# Minibinder mutations against a Streptomyces winged helix-turn-helix regulator

The binder covers a largely helical surface of this winged helix-turn-helix transcriptional regulator from an unclassified Streptomyces. Hydrophobic side chains run along the surface, with charged and polar ones around them.

Target sequence: MPEEVEEARRQMCRVLTTISGRWKMEILRLLNERTHRFGEFRHEIPQVTQHMLTKQLRELESDGLMDRTVYAEVSPRVESTLTDKARSP

Starting binder, 79 residues: MSEEIKEFLKLLKGLINNPNTPKDLKILALIVYIEILSFLLFEDKKRKEGEKVFSEEQIKKMEEEIKKAEEELEKLENQ

The predicted pose of the binder on its target:
Amino acid sequence: MPEEVEEARRQMCRVLTTISGRWKMEILRLLNERTHRFGEFRHEIPQVTQHMLTKQLRELESDGLMDRTVYAEVSPRVESTLTDKARSP
Amino acid sequence: MSEEIKEFLKLLKGLINNPNTPKDLKILALIVYIEILSFLLFEDKKRKEGEKVFSEEQIKKMEEEIKKAEEELEKLENQ
């Protein structure tokens, strides 16, 4: 693979990591205000793609910064809540 | 918008439109293109009225570009 193409790939990955971090910060800001459902995130930040929002929420949960609570109802609802780790002084 | 971001968007469009670009690289370029435009729109929406960077026409164009890129990405991922 040409060196120029590989350099472009590395830069694309760096930019994507930066943008992902920016979305995570916005999601955490919203959670610091209150618990959110997926649709509420979409309402607050309609510019984020559904795929990206899903990915960021999963990564925040995996990193221990967010909890997901699934309520077993006829129409299941999932709430996302900031963890104590993410509220660090 | 910074010249660095404009040049990077040109690089992404070049990769996306080049038939010789490997599929995995084209997919990555589409993802990054969508995310840059989406975040630029988000930041501009948060700006105060006197601080807006994009006109209504530019916003509409960016939204159209995102939609086209999303459609192309879906086609590639289903191959």

All structures and binding effects described here are computed, not measured. Each trial mutates the template, meaning the best design so far, and is compared with it.

## Trial 1: L28F

Problem: In the computational model, does L28F tighten or loosen the complex?

Solution: Neither; predicted binding is about the same. In binder helix 2, Leu28 rests against target Met12, while Phe28 also reaches Cys13 and Leu16. Contacts lost elsewhere, including binder Leu15 with target Met12, may offset the wider reach. The template keeps Leu28.

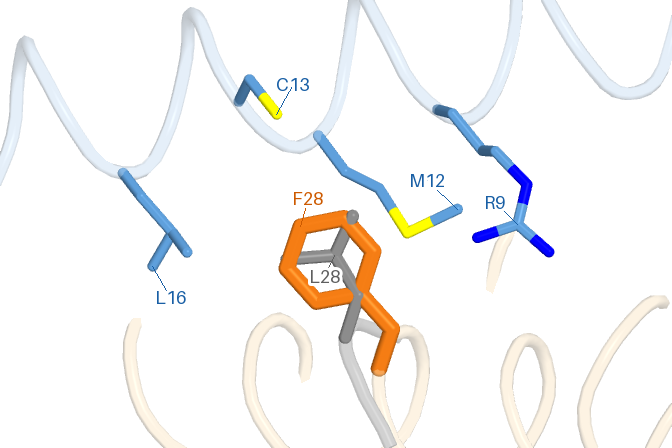
L28F near target Arg9, Met12, Cys13 and Leu16, with the old side chain gray, the new one orange and target residues blue. Here and below, any dashes link polar atoms that lie close in one sampled model; the text follows the consensus of the predictions, so the two can differ.

## Trial 2: D24S

Problem: Is the D24S variant expected to keep, gain or lose binding?

Solution: It is likely to keep it. Binder Asp24, in helix 2, forms a salt bridge with target Arg9, which the uncharged serine only grazes. The bridge seems dispensable, but the template is unchanged.

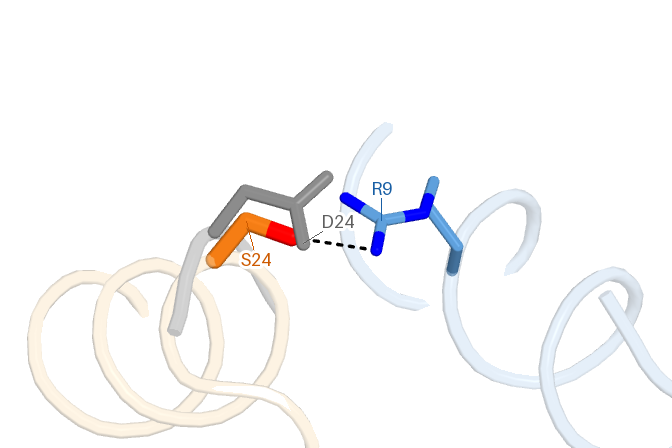
D24S beside target Arg9.

## Trial 3: F8I/A29W/I34N

Problem: Would F8I/A29W/I34N be predicted to bind less well than the template?

Solution: Yes, far less well. In the template, Phe8 of helix 1 covers target Gln11, Met12 and Val15, while Ala29 and Ile34 of helix 2 skim target Met12 and Thr49, respectively. The variant cannot be placed reliably. Lost aromatic contact or crowding by tryptophan could contribute, but no mutation is isolated. All are discarded.

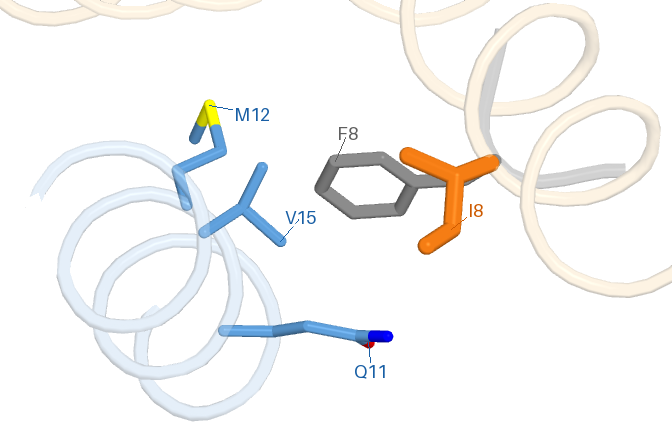
F8I near target Gln11, Met12 and Val15, with the variant laid onto the template's pose.

## Trial 4: L15P/L28Q/L41F

Problem: Is predicted binding lost with L15P/L28Q/L41F?

Solution: Yes, it declines sharply. Binder Leu15 and Leu28 both contact target Met12 in the template, and Leu41 brushes target Gln47. The variant has no dependable pose. Proline may disrupt helix 1, and glutamine may suit the hydrophobic patch poorly, though their effects cannot be separated. The template stands.

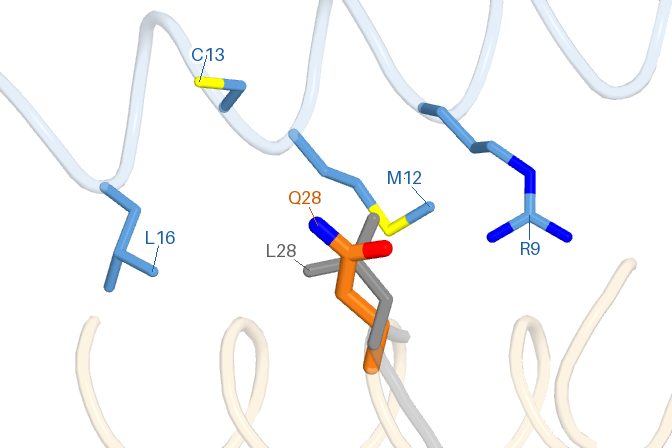
L28Q near target Arg9, Met12, Cys13 and Leu16.

## Trial 5: K45E

Problem: Going by the predictions, should K45E be avoided?

Solution: No, it boosts modelled binding. Binder Lys45, in helix 2, hardly meets Pro46 and Gln47 in a target loop. Glu45 forms a hydrogen bond with Gln47, plausibly because a carboxylate can accept one where lysine cannot. K45E enters the template.

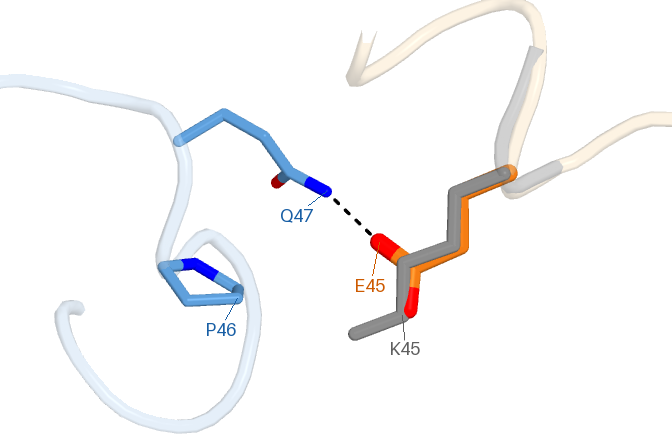
K45E beside target Pro46 and Gln47.

## Trial 6: E35Q

Problem: Does E35Q tighten or loosen the modelled complex?

Solution: Neither; predicted binding is essentially unchanged. Either side chain, midway along binder helix 2, lies against target Leu16, Ile19 and Met52 and hydrogen-bonds to Trp23. Gln35 adds a hydrogen bond to target Thr49. Shape and polarity appear to matter more than charge here. Glu35 stays.

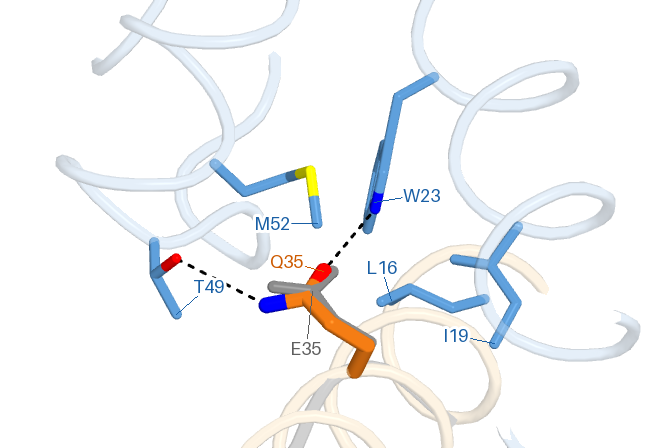
E35Q among target Leu16, Ile19, Trp23, Thr49 and Met52.

## Trial 7: I36T

Problem: Should we expect the I36T variant to keep, gain or lose binding?

Solution: It is likely to gain binding. Binder Ile36, in helix 2, presses against target Val15 and Ile19, which the smaller threonine touches only lightly. Binder Phe39 gains contact with target Ile19, and binder Glu35 shifts from Ile19 to Thr49, while binder Val32 loses target Val15. Less bulk may let the helix settle better, though the contacts give no clear explanation. I36T is carried forward.

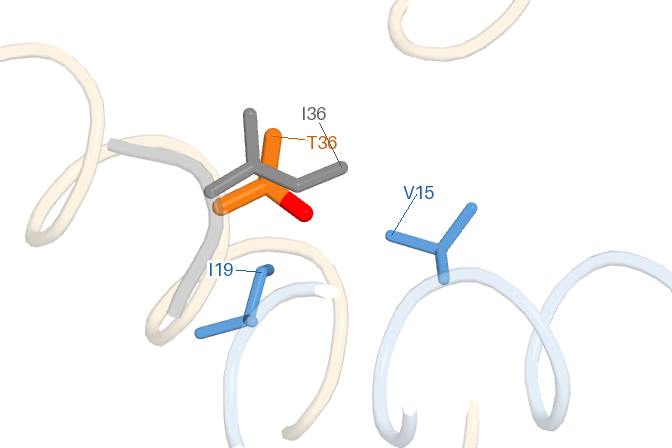
I36T beside target Val15 and Ile19.

## Trial 8: F42E

Problem: Would the F42E variant bind less well than the template in the model?

Solution: Yes, predicted binding is much weaker. Binder Phe42, in helix 2, nestles among target Trp23, Glu26, Ile45 and Gln47. With glutamate, no trustworthy pose emerges. Losing the ring probably removes important packing, and the new charge may also repel target Glu26. Phe42 is retained.

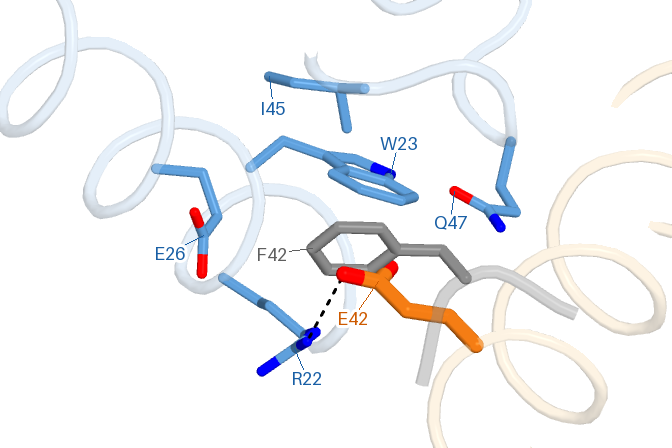
F42E near target Arg22, Trp23, Glu26, Ile45 and Gln47.

## Trial 9: A29R

Problem: Is computed binding lost with A29R?

Solution: Yes, it falls steeply. Binder Ala29 scarcely reaches target Met12. Arginine makes fuller contact, but the salt bridge from binder Asp24 to target Arg9 disappears. Since D24S is tolerated, that loss is an unlikely sole cause; a bulky, charged residue may fit badly beside the hydrophobic patch. Ala29 stays.

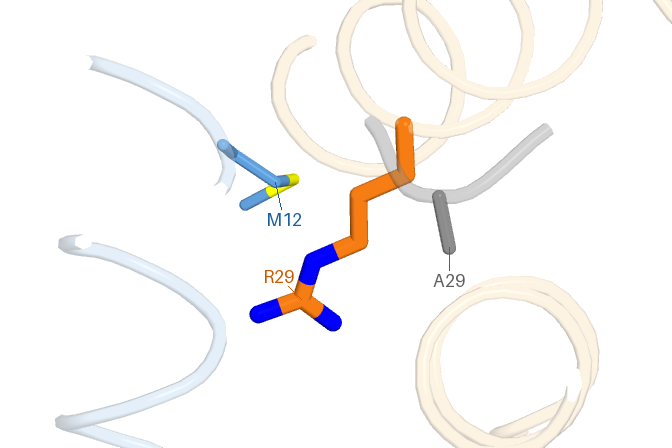
A29R beside target Met12.

## Trial 10: F42M

Problem: Does the model suggest avoiding F42M?

Solution: Yes, predicted binding drops greatly. Binder Met42 keeps phenylalanine's contacts with target Trp23 and Gln47 but misses Glu26 and Ile45. Binder Glu35 also loses target Leu16. Hydrophobicity alone seems insufficient, and a broad, rigid ring probably fills this site better. The template is unchanged.

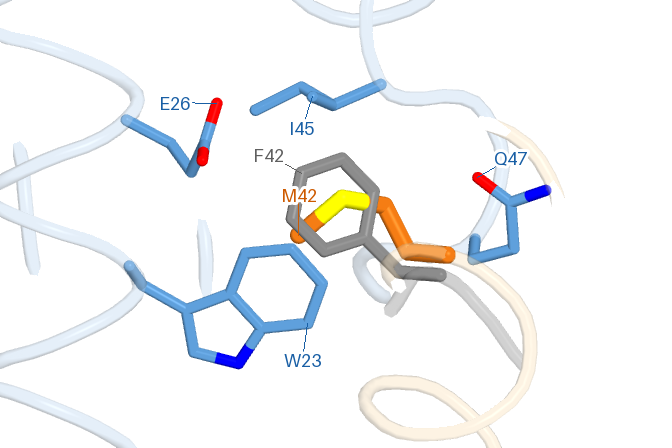
F42M among target Trp23, Glu26, Ile45 and Gln47.

## Trial 11: V32I/F42N/E45Q

Problem: In the computation, does V32I/F42N/E45Q tighten or loosen the complex?

Solution: It loosens the predicted complex considerably. Binder Ile32 keeps valine's contact with target Met12 but trades Leu16 for Val15. Of the ring's partners, binder Asn42 retains only target Gln47, and binder Gln45 loses the hydrogen bond to that residue. The other substitutions at position 42 make F42N a likely culprit, although it is not tested alone. None is kept.

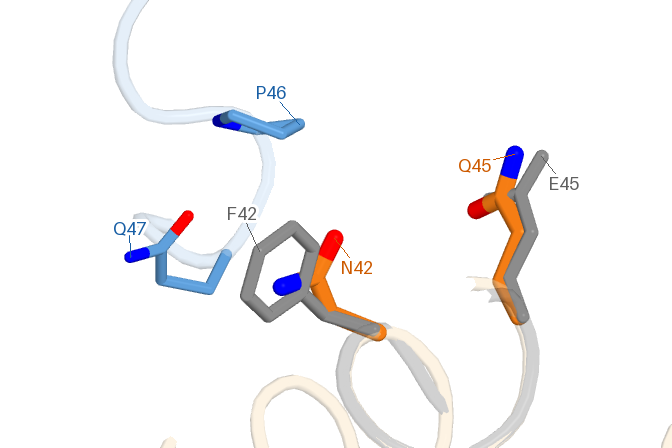
F42N and E45Q near target Pro46 and Gln47, with the old binder laid onto the new pose.

## Trial 12: L12G/L41V/E45Y

Problem: Is L12G/L41V/E45Y expected to keep, gain or lose binding?

Solution: It is likely to lose binding. In binder helix 1, Gly12 gives up most of leucine's contact with target Met12. Binder Val41 engages target Gln47 more fully than leucine does, but binder Tyr45 only brushes it, losing the hydrogen bond. Either loss could matter, as could glycine's tendency to destabilize helices. The template stands.

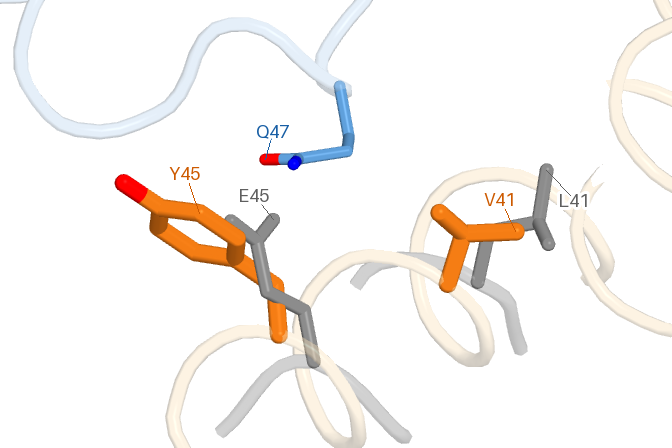
E45Y and L41V beside target Gln47.

## Trial 13: F8W/L25A/E35V

Problem: Would F8W/L25A/E35V be expected to bind less well than the template?

Solution: Yes, much less well. In the template, Phe8 covers target Gln11, Met12 and Val15, and Leu25 meets target Val5, Arg9 and Met12. Binder Glu35 contacts target Leu16 and Met52 and hydrogen-bonds to Thr49. The variant's placement is uncertain. Enlarging the ring, shortening the leucine and removing the polar group could each contribute. All are dropped.

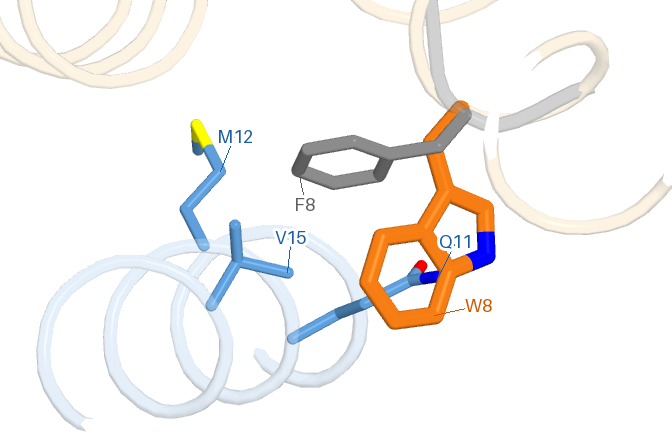
F8W near target Gln11, Met12 and Val15, with the variant laid onto the template's pose.

## Trial 14: E43Y

Problem: Is modelled binding lost with E43Y?

Solution: Yes, it declines heavily. Binder Glu43, in helix 2, forms a salt bridge with target Arg22, whereas tyrosine finds no lasting partner on the target. This charge pair appears to matter much more than the one at binder Asp24. Glu43 stays.

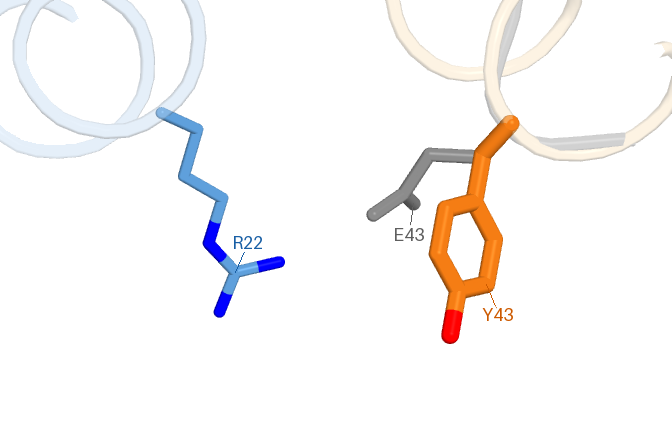
E43Y beside target Arg22.

## Trial 15: L12I

Problem: On computed binding, should L12I be avoided?

Solution: Not necessarily; it is predicted to be neutral. Leucine and isoleucine at binder position 12 both lean on target Met12, so similar hydrophobic bulk seems to suffice. The template keeps Leu12.

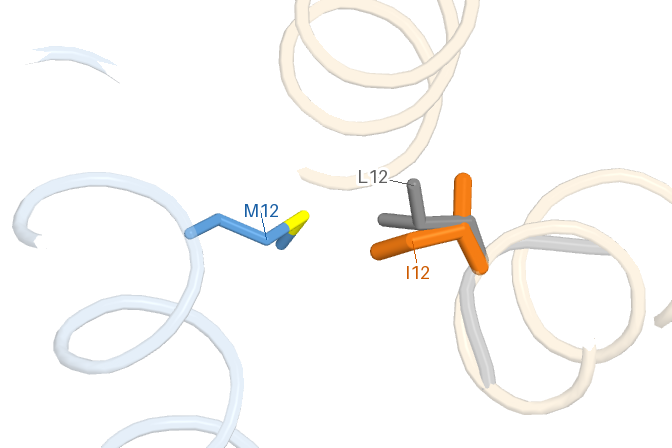
L12I beside target Met12.

## Trial 16: T21S/L28F/L41N

Problem: Does T21S/L28F/L41N tighten or loosen the modelled complex?

Solution: It tightens the predicted complex. Binder Phe28 extends leucine's contact with target Met12 to Cys13 and Leu16. Neither threonine nor serine at binder loop position 21 steadily touches the target, and binder Asn41, like leucine, only skims target Gln47. L28F alone is neutral on the starting design, so the gain cannot be assigned to it. All three join the template.

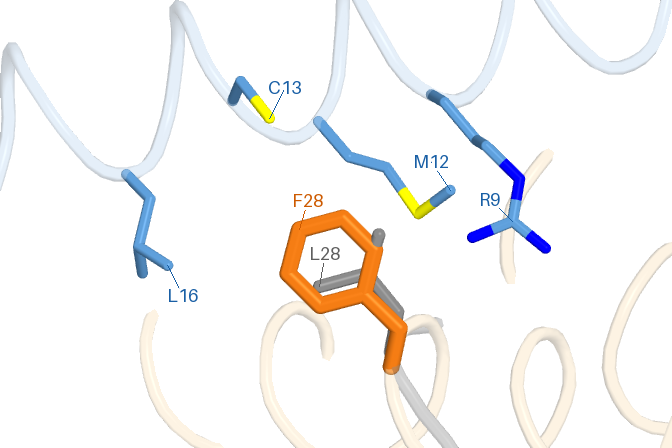
L28F near target Arg9, Met12, Cys13 and Leu16.

## The final design

The best design overall carries T21S/L28F/I36T/L41N/K45E. It is predicted to bind far better than the starting binder, with a confidently modelled interface.

Final sequence: MSEEIKEFLKLLKGLINNPNSPKDLKIFALIVYIETLSFLNFEDEKRKEGEKVFSEEQIKKMEEEIKKAEEELEKLENQ

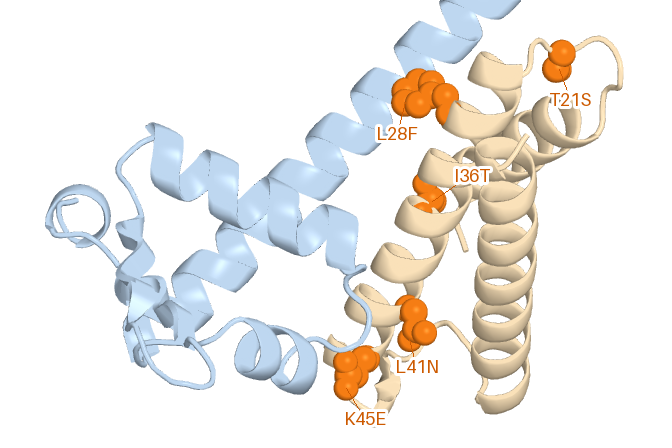
The final complex, with the target pale blue, the binder pale orange and side chains that differ from the start as orange spheres.

## What this target wants from a binder

The predictions favor phenylalanine at binder position 42, against target Trp23, Glu26, Ile45 and Gln47. They also favor glutamates at binder positions 43 and 45, to pair with target Arg22 and hydrogen-bond to target Gln47.

Hydrophobic binder residues at 8, 12, 15, 28 and 32 surround target Met12, while binder Phe39 covers target Ile19, Arg22 and Trp23. Position 12 accepts leucine or isoleucine, and position 28 leucine or phenylalanine. Binder position 35 suits glutamate or glutamine, both long enough to combine packing with hydrogen bonding. At 36, threonine is preferred to isoleucine, and the salt bridge from position 24 appears optional.

The models argue against replacing binder Phe42 with a nonaromatic residue, exchanging binder Glu43 for tyrosine, or putting arginine in place of binder Ala29. Extra contact alone does not ensure better predicted binding.